Designing a helical minibinder against a DUF6036 domain-containing protein

The target is a bacterial DUF6036 domain-containing protein. All structures and binding effects described here are computational predictions, with no experimental measurements behind them.

Target sequence: MDRSEMIQYLTALSEILAARGIKGELYLVGGAAMALAYDARRSTRDIDAVFAPKDEVYRAAREVAAQFDLPDAWLNDAVKGFLAGPDPEATSVLDLAGLRVLAASPRYMLAMKLLAARREDEADIRFLLRHLQIRDVDEALQAVLDVYPEAQILPRTRYIVEEILLAPGGTG

Starting design: DDDDDDERNARILSAMEQFHELRDRYPDQMSNFTSATAFWLLVQFDDDDDEDDEEIFEELEELLEELEERFRQQ

Modelled complex:
């Protein structure tokens, strides 16, 4: 789904919640946050988020899925287990009648992606480092330490940061 | 069991309503840190199935009540 599709589906979600007298809050991460808040992706497969009230949002999301012929997991909170605390620098993306939508701050999203240390995230990590103007390996690792305990940080996190920042043309 | 789920859902819906009402009524006084903290507690309570739920919800209720009182006095 592209940016306009994501907005269309989140708007439909908001309409359903508002009709029920509910206003939800939704915190985007992953590809949806990169696309909607930072224009750093053209599309994503699904919307990874944390949201409340969980049961009401999921129930409305199933109605949106039926309306637009979407997969059941088009909106999901599987990422919730990787979040370690509040994000006061989250960016407002949409504020609709039934739904307020925020995106993870660039520094928090960098921390999540570096902790996961996945090959598929390298392009996002490069974008986030450039966006934050982080050129120092220790500064990048500090973003992770600001969110996660040092004991959770794997050696491969440092290797990924070093590969990106110390390679020719890796800084911007 | 069903009665417990209904009561818990009503509590989360009430807390969500209060959260958004405070933000709408007092937009200049609701800091980003406070808003993020309240949302985090809402998510933790809503994530549920744990005997710690009541402690998390009491913290959330106390935060929301304190904010309303503080903001109203200004």
């Amino acid at each position: 789904m592209d940016r306009s599709e994501m907005i269309q589906y989140l708007t439909a979600l908001s309409e359903i919640l508002a009709a029920r007298g509910i206003k939800g809050e939704l915190y985007l991460v992953g590809g949806a946050a990169m696309a909607l808040a930072y224009d750093a992706r053209r599309s994503t497969r699904d919307i990874d988020a944390v949201f409340a009230p969980k049961d009401e949002v999921y129930r409305a999301a199933r109605e949106v899925a039926a309306q637009f012929d979407l997969p059941d997991a088009w909106l999901n909170d599987a990422v919730k287990g990787f979040l370690a605390g509040p994000d006061p620098e989250a960016t407002s993306v949409l504020d609709l009648a039934g739904l307020r939508v925020l995106a993870a701050s660039p520094r928090y999203m960098l921390a999540m992606k570096l902790l996961a240390a996945r090959r598929e995230d390298e392009a996002d990590i490069r974008f986030l480092l450039r966006h934050l103007q982080i050129r120092d390996v220790d500064e990048a690792l500090q973003a992770v330490l600001d969110v996660y305990p040092e004991a959770q940080i794997l050696p491969r996190t440092r290797y990924i940061v070093e590969e990106i920042l110390l390679a020719p043309g890796g800084t911007g | 069991d069903d009665d417990d789920d209904d009561e818990r859902n009503a509590r989360i819906l009430s807390a969500m309503e209060q959260f958004h009402e405070l933000r709408d009524r007092y937009p200049d006084q609701m800091s980003n840190f406070t808003s993020a903290t309240a949302f985090w507690l809402l998510v933790q309570f809503d994530d549920d199935d744990d005997e710690d739920d009541e402690e998390i919800f009491e913290e959330l209720e106390e935060l929301l009540e304190e904010l309303e009182e503080r903001f109203r006095q200004q």

The 74-residue binder meets the target with two helices. In helix 1, Ile12, Leu13 and Met16 gather around target Pro53, His20 hydrogen-bonds to the backbone of target Lys23, and Arg23 forms a salt bridge with target Glu25. In helix 2, Phe39 rests on target Glu25, Tyr27, Val50 and Phe51, while Phe33, Ala36 and Trp40 line the target's Ala84–Pro88 loop. Further along, binder Asp46 hydrogen-bonds to the backbone of target Lys54, and Asp47 pairs with target Lys80. Each candidate is made from the best design so far and compared with it.

1. M16Y+R23N+N32I+D47W gives much lower predicted affinity, and the starting design stays. No reliable binding pose emerges. The substitutions remove the charged partners of target Glu25 and Lys80 and may crowd target Ala52 and Pro53 with a ring, but their effects cannot be separated.

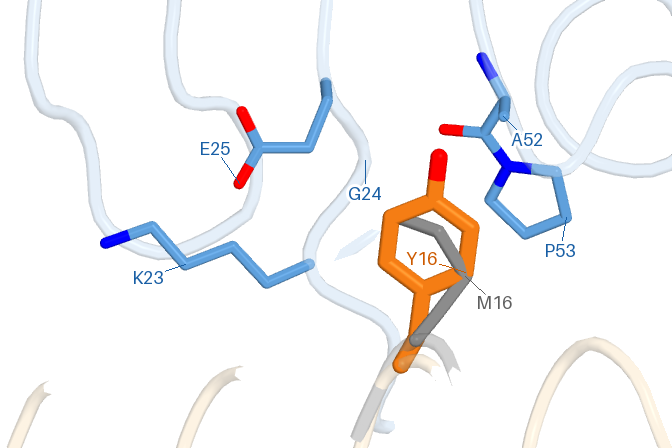
M16Y is shown near target Gly24, Ala52 and Pro53, with the old side chain gray, the new one orange and target residues blue. These views use one predicted model apiece and draw its polar contacts as dashes; the discussion ignores those that don't recur across predictions.

2. L13Q+F19L+F39I+V43T is far less likely to bind, by the model, which cannot place it with confidence. Two aromatic rings that lay against target Glu25 disappear and two nonpolar contacts become more polar, so lost packing is a plausible cause.

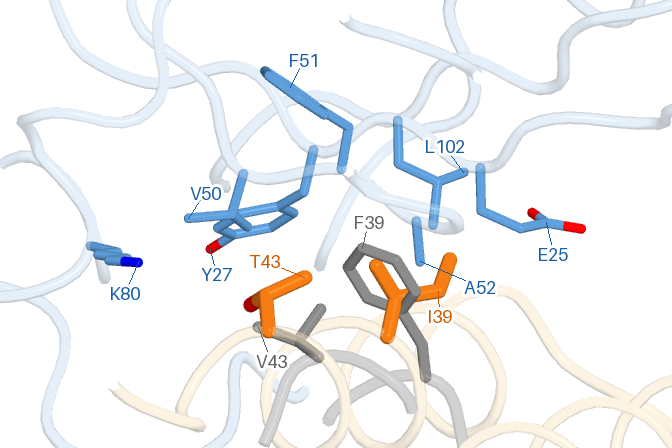
F39I and V43T are shown with target Glu25, Tyr27, Val50, Phe51 and Lys80.

3. L13V is predicted to be tolerated, with no gain, and is not adopted. The shorter valine still touches target Pro53 but no longer reaches Ile22, while binder Met16 picks up target Glu25. The full length of leucine seems unnecessary here.

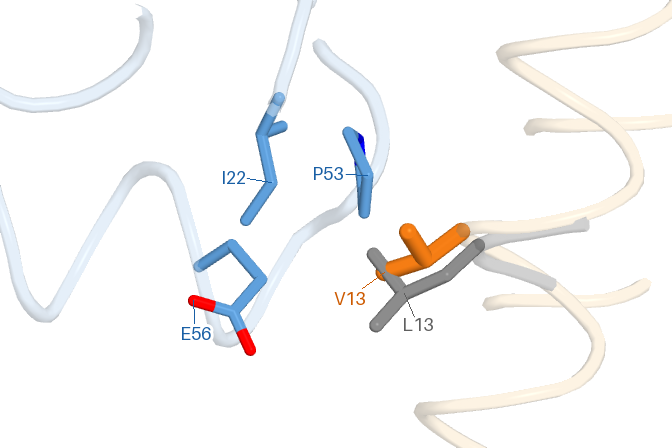
L13V sits beside target Ile22, Pro53 and Glu56.

4. E61L leaves predicted affinity about the same, so the starting design remains. The position lies in binder helix 3, where neither the charged glutamate nor the nonpolar leucine keeps in contact with the target.

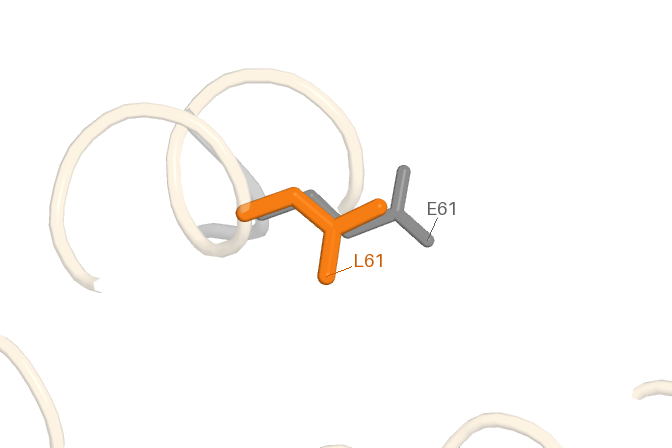
E61L is shown with no target residue close enough to draw.

5. With L42I, the modelled interaction gets stronger, and this becomes the best design so far. Both side chains only graze target Ala52, so direct contact does not explain the gain. Binder Asn32 gains contact with target Pro88 and Val43 loses target Lys80, suggesting that helix 2 settles a little differently.

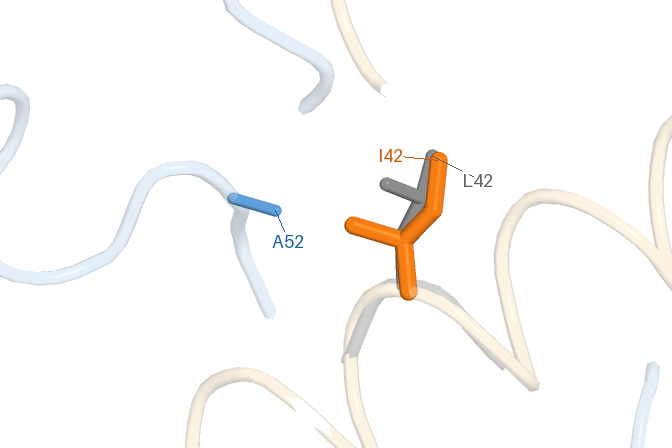
L42I is shown next to target Ala52.

6. M16L+T37F+V43L+D47Y is computed to be roughly neutral and is not kept. Binder Tyr47 gives up salt bridges to target Lys54 and Lys80, but packs against both and hydrogen-bonds to target Asp77 and the Phe51 backbone. Binder Leu43 adds target Phe51, whereas Leu16 loses target Gly24 and Phe39 loses target Val50. Gains and losses may cancel.

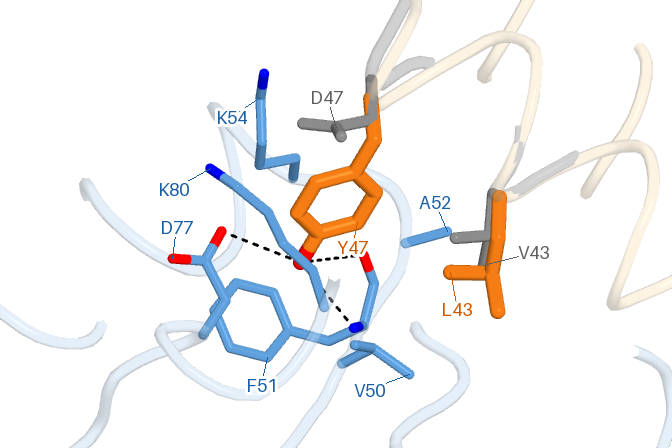
D47Y and V43L appear with target Val50, Phe51, Lys54, Asp77 and Lys80.

7. L13M+R23I+A36Y+D46E is predicted to be severely damaging. Binder Ile23 cannot keep the salt bridge to target Glu25, and the bulky Tyr36 trades target Pro88 for Tyr27. Either could be costly. Binder Glu46 preserves the backbone hydrogen bond to target Lys54 and Met13 reaches more of the target, yet these contacts do not rescue the combination.

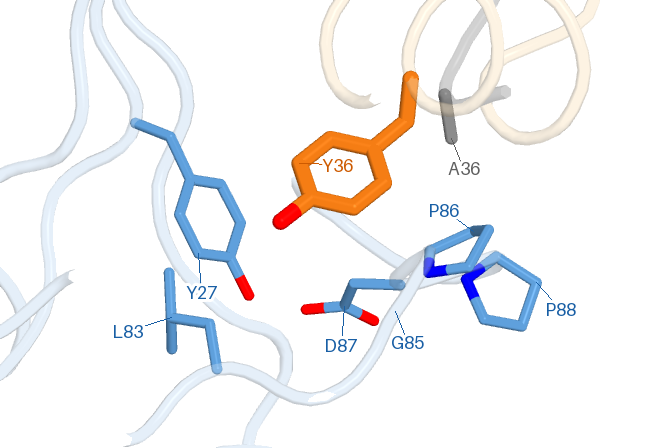
A36Y is shown with target Tyr27, Pro86, Asp87 and Pro88.

8. D46L alone makes the modelled interaction much weaker, leaving no dependable pose. Leucine is close to aspartate in shape, but its side chain cannot hydrogen-bond to the backbone of target Lys54. This suggests that the carboxylate helps anchor helix 2, and binder Asp46 stays.

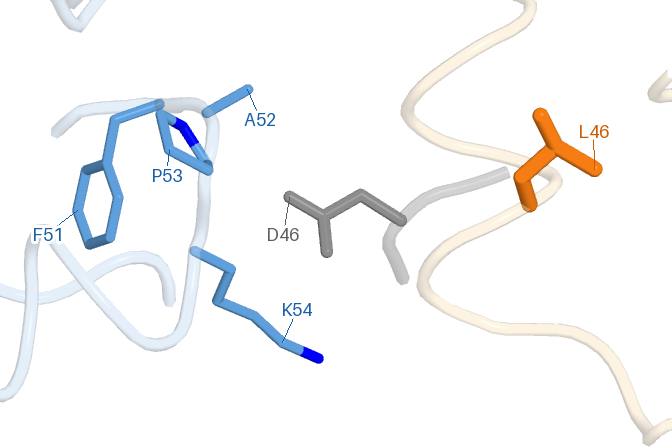
D46L is overlaid on the earlier design's pose, near target Pro53 and Lys54.

9. N9K+E17Q+N32P+A38L raises predicted affinity, and all four substitutions carry forward. Binder Asn9 has no lasting contact in the preceding design, whereas Lys9 forms a salt bridge with target Asp55. That pairing is the most visible explanation, though it is not isolated. Binder Pro32 only brushes target Pro88, and Gln17 and Leu38 make no persistent contact here.

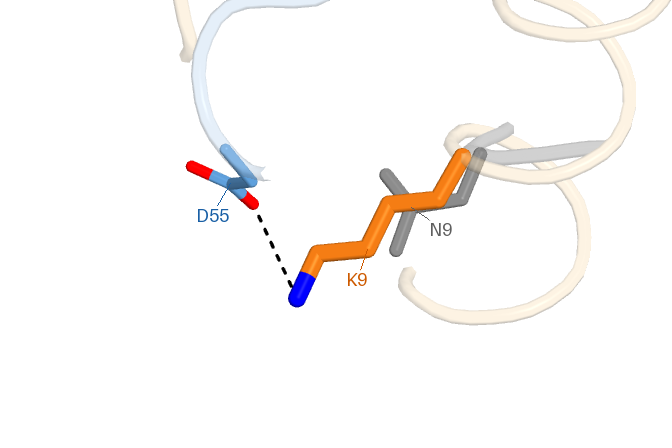
N9K is shown with target Asp55.

10. M16F+R23F+V43S+D46E is computed to be highly unfavorable and has no convincing pose. Binder Phe23 cannot form a salt bridge with target Glu25, and Ser43 offers target Val50 little nonpolar surface. As in candidate 1, a ring at binder position 16 may fit poorly against target Ala52 and Pro53.

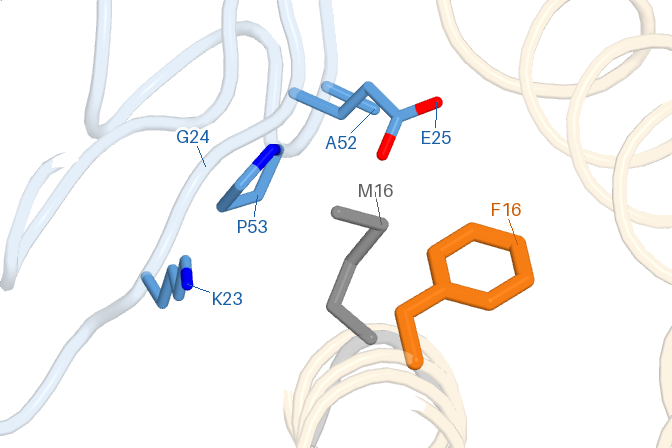
M16F is overlaid on the earlier design's pose, beside target Gly24, Glu25, Ala52 and Pro53.

11. For T37Y+F39Y+W40H+D46A, predicted affinity is far lower, and the binder's placement is uncertain. Alanine removes the hydrogen bond to target Lys54, which candidate 8 suggests is expensive. Histidine also offers less surface than tryptophan to the target loop around Gly85 and Pro86.

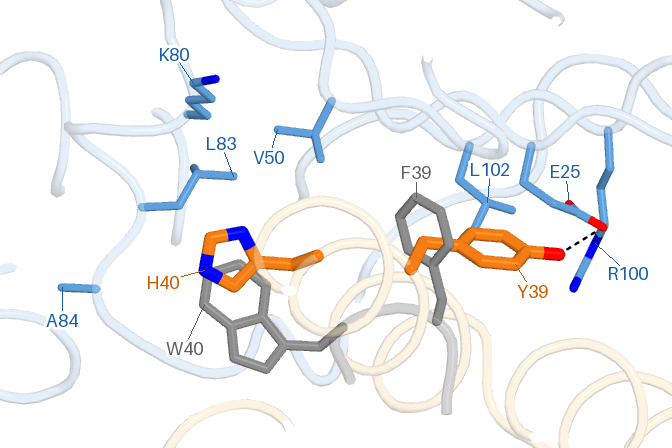
W40H and F39Y appear with target Glu25, Val50, Leu83 and Ala84.

12. D2E+D5R+L13V+H20W is predicted to be advantageous and becomes the best design so far. Binder His20 hydrogen-bonded to the backbone of target Lys23 and Gly24. The larger Trp20 packs against both and extends across target Ala97, Gly98, Leu99 and Arg100. This broad contact is the likeliest contributor, though not isolated: binder Glu2 and Arg5 make no stable contact, and Val13 keeps leucine's partners.

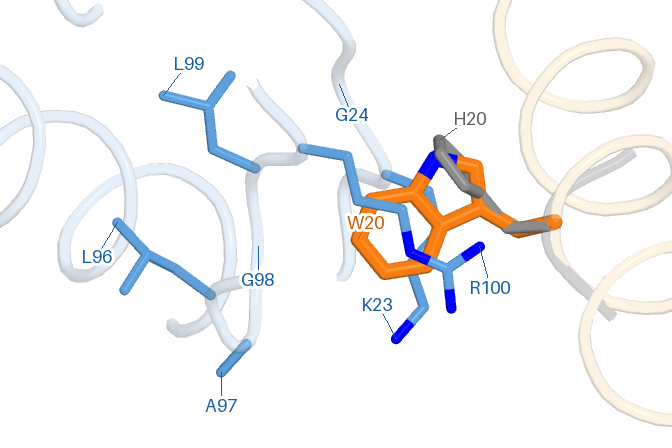
H20W is shown with target Lys23, Gly24 and Leu96 through Arg100.

13. D6A makes no appreciable difference to the modelled interaction and is left out. Near the beginning of binder helix 1, neither aspartate nor alanine steadily engages the target.

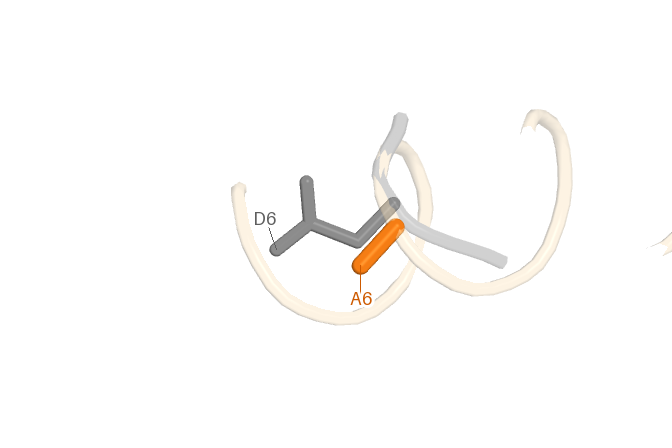
D6A appears without target residues, as none is close enough to draw.

14. W20F+W40Y+I42A+F57E is much less likely to bind, by the model. Binder Phe20 no longer reaches target Ala97 through Arg100, and helix 1 loses other packing, although Tyr40 gains a hydrogen bond to the backbone of target Ala84. I42A and F57E remove hydrophobic bulk with little or no target contact, so they may instead disturb the binder's fold.

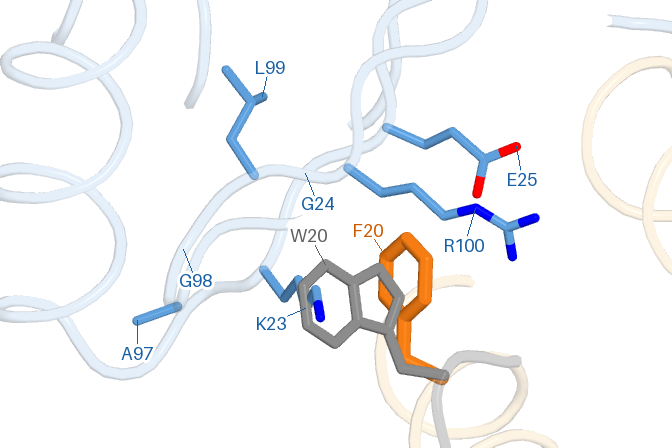
W20F is shown with target Lys23 through Glu25 and Ala97 through Arg100.

15. I12L+F19I+T37V+F39Y sharply lowers predicted affinity. Binder Tyr39 gains hydrogen bonds to the backbone of target Glu25 and Val50 but loses packing against Phe51, and binder Ile19 loses a faint contact with target Glu25. The new bonds may not repay the cost of burying a hydroxyl, though the other substitutions could also contribute.

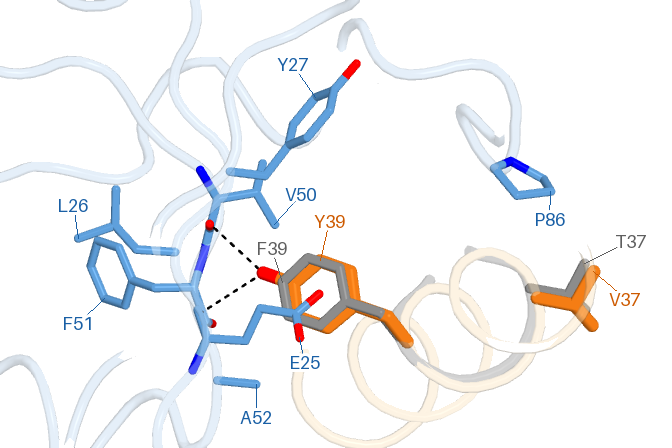
F39Y and T37V appear with target Glu25, Tyr27, Val50, Phe51 and Pro86.

16. With I12L+V13A+A36I+D46N, the modelled interaction gets far weaker, and no trustworthy pose remains. Binder Ala13 offers less surface to target Ile22 and Pro53, Ile36 may crowd target Asp87 and Pro88, and Asn46 lacks aspartate's charge. Any of these could matter.

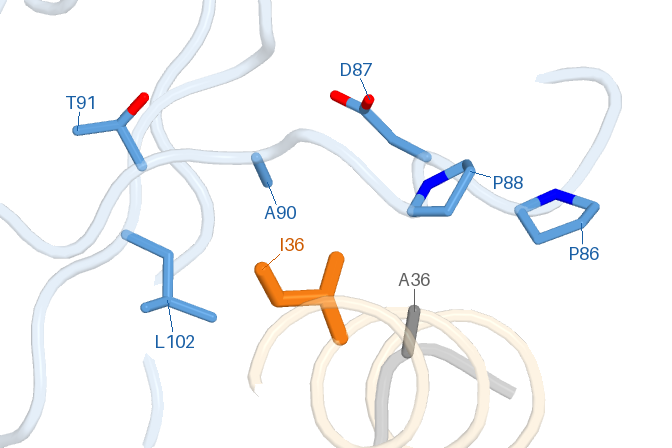
A36I sits near target Pro86, Asp87 and Pro88.

17. D24A+A36E+V43T+D46N is computed to be unfavorable and is set aside. Binder Ala24 loses a salt bridge to target Arg100, Glu36 brings negative charge near target Glu25, and Asn46 lets go of target Lys54. Binder Thr43 still touches target Val50, so poorer polar matching is a reasonable reading.

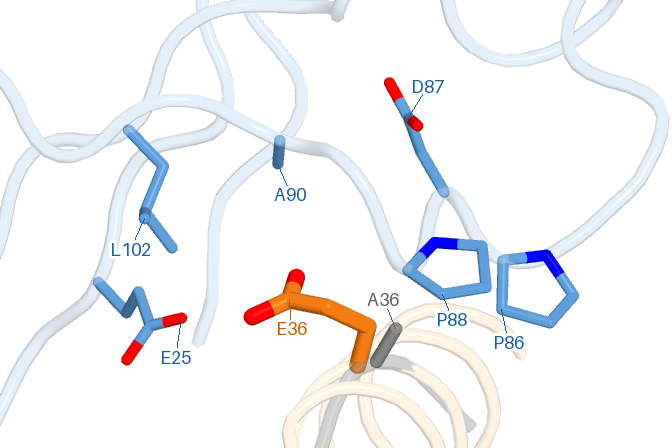
A36E is shown with target Glu25, Asp87 and Pro88.

18. I12L+W20H+F33Y+T37I has lower predicted affinity and is not kept. Binder His20 recovers its backbone hydrogen bonds to target Lys23 and Gly24 but loses target Ala97 through Leu99. This fits a preference for tryptophan's broad surface, although binder Leu12 also loses target Pro53.

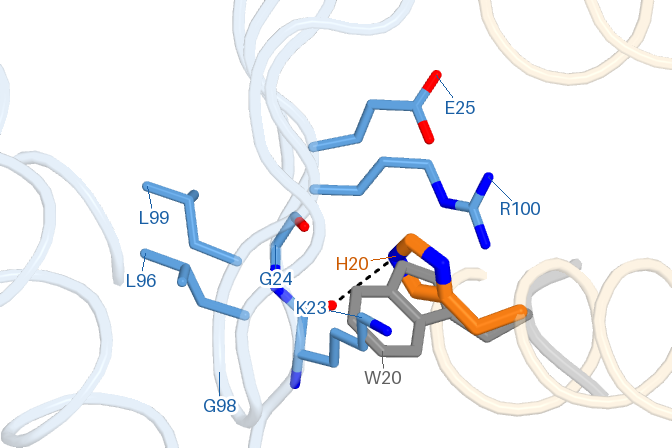
W20H appears with target Lys23, Gly24, Glu25 and Arg100.

The overall best design is candidate 12, with much higher predicted affinity than the start and a confidently modelled interface. It carries D2E+D5R+N9K+L13V+E17Q+H20W+N32P+A38L+L42I.

Final design: DEDDRDERKARIVSAMQQFWELRDRYPDQMSPFTSATLFWLIVQFDDDDDEDDEEIFEELEELLEELEERFRQQ

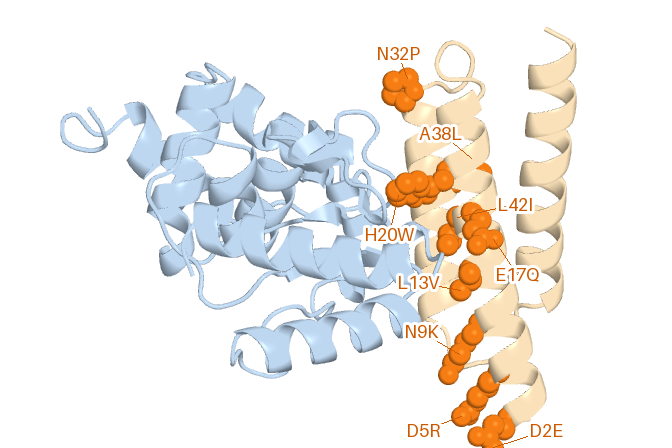
The final complex shows the target in pale blue and the binder in pale orange, with side chains that differ from the start as orange spheres.

Against this target, the predictions favor nonpolar and aromatic packing bordered by well-placed charges. Binder Ile12, Val13 and Met16 cover target Pro53, with leucine also acceptable at 13. Trp20 spans target Lys23, Gly24 and Ala97 through Arg100. In helix 2, Phe39 covers target Tyr27 and Phe51, while Trp40 and the small Ala36 fit the target loop around Pro86. Isoleucine is favored over leucine at binder position 42, for reasons the contacts leave unclear.

Among polar residues, binder Asp46, bonded to the backbone of target Lys54, has the clearest support. The favored design also pairs binder Lys9, Arg23 and Asp24 with target Asp55, Glu25 and Arg100, respectively, and binder Asp47 with target Lys54 and Lys80. The predictions argue against replacing Asp46. More tentatively, since these substitutions came only in groups, they disfavor aromatic rings at binder position 16, smaller rings at 20 or 40, loss of charge at 23, bulk or negative charge at 36, and replacement of Phe39.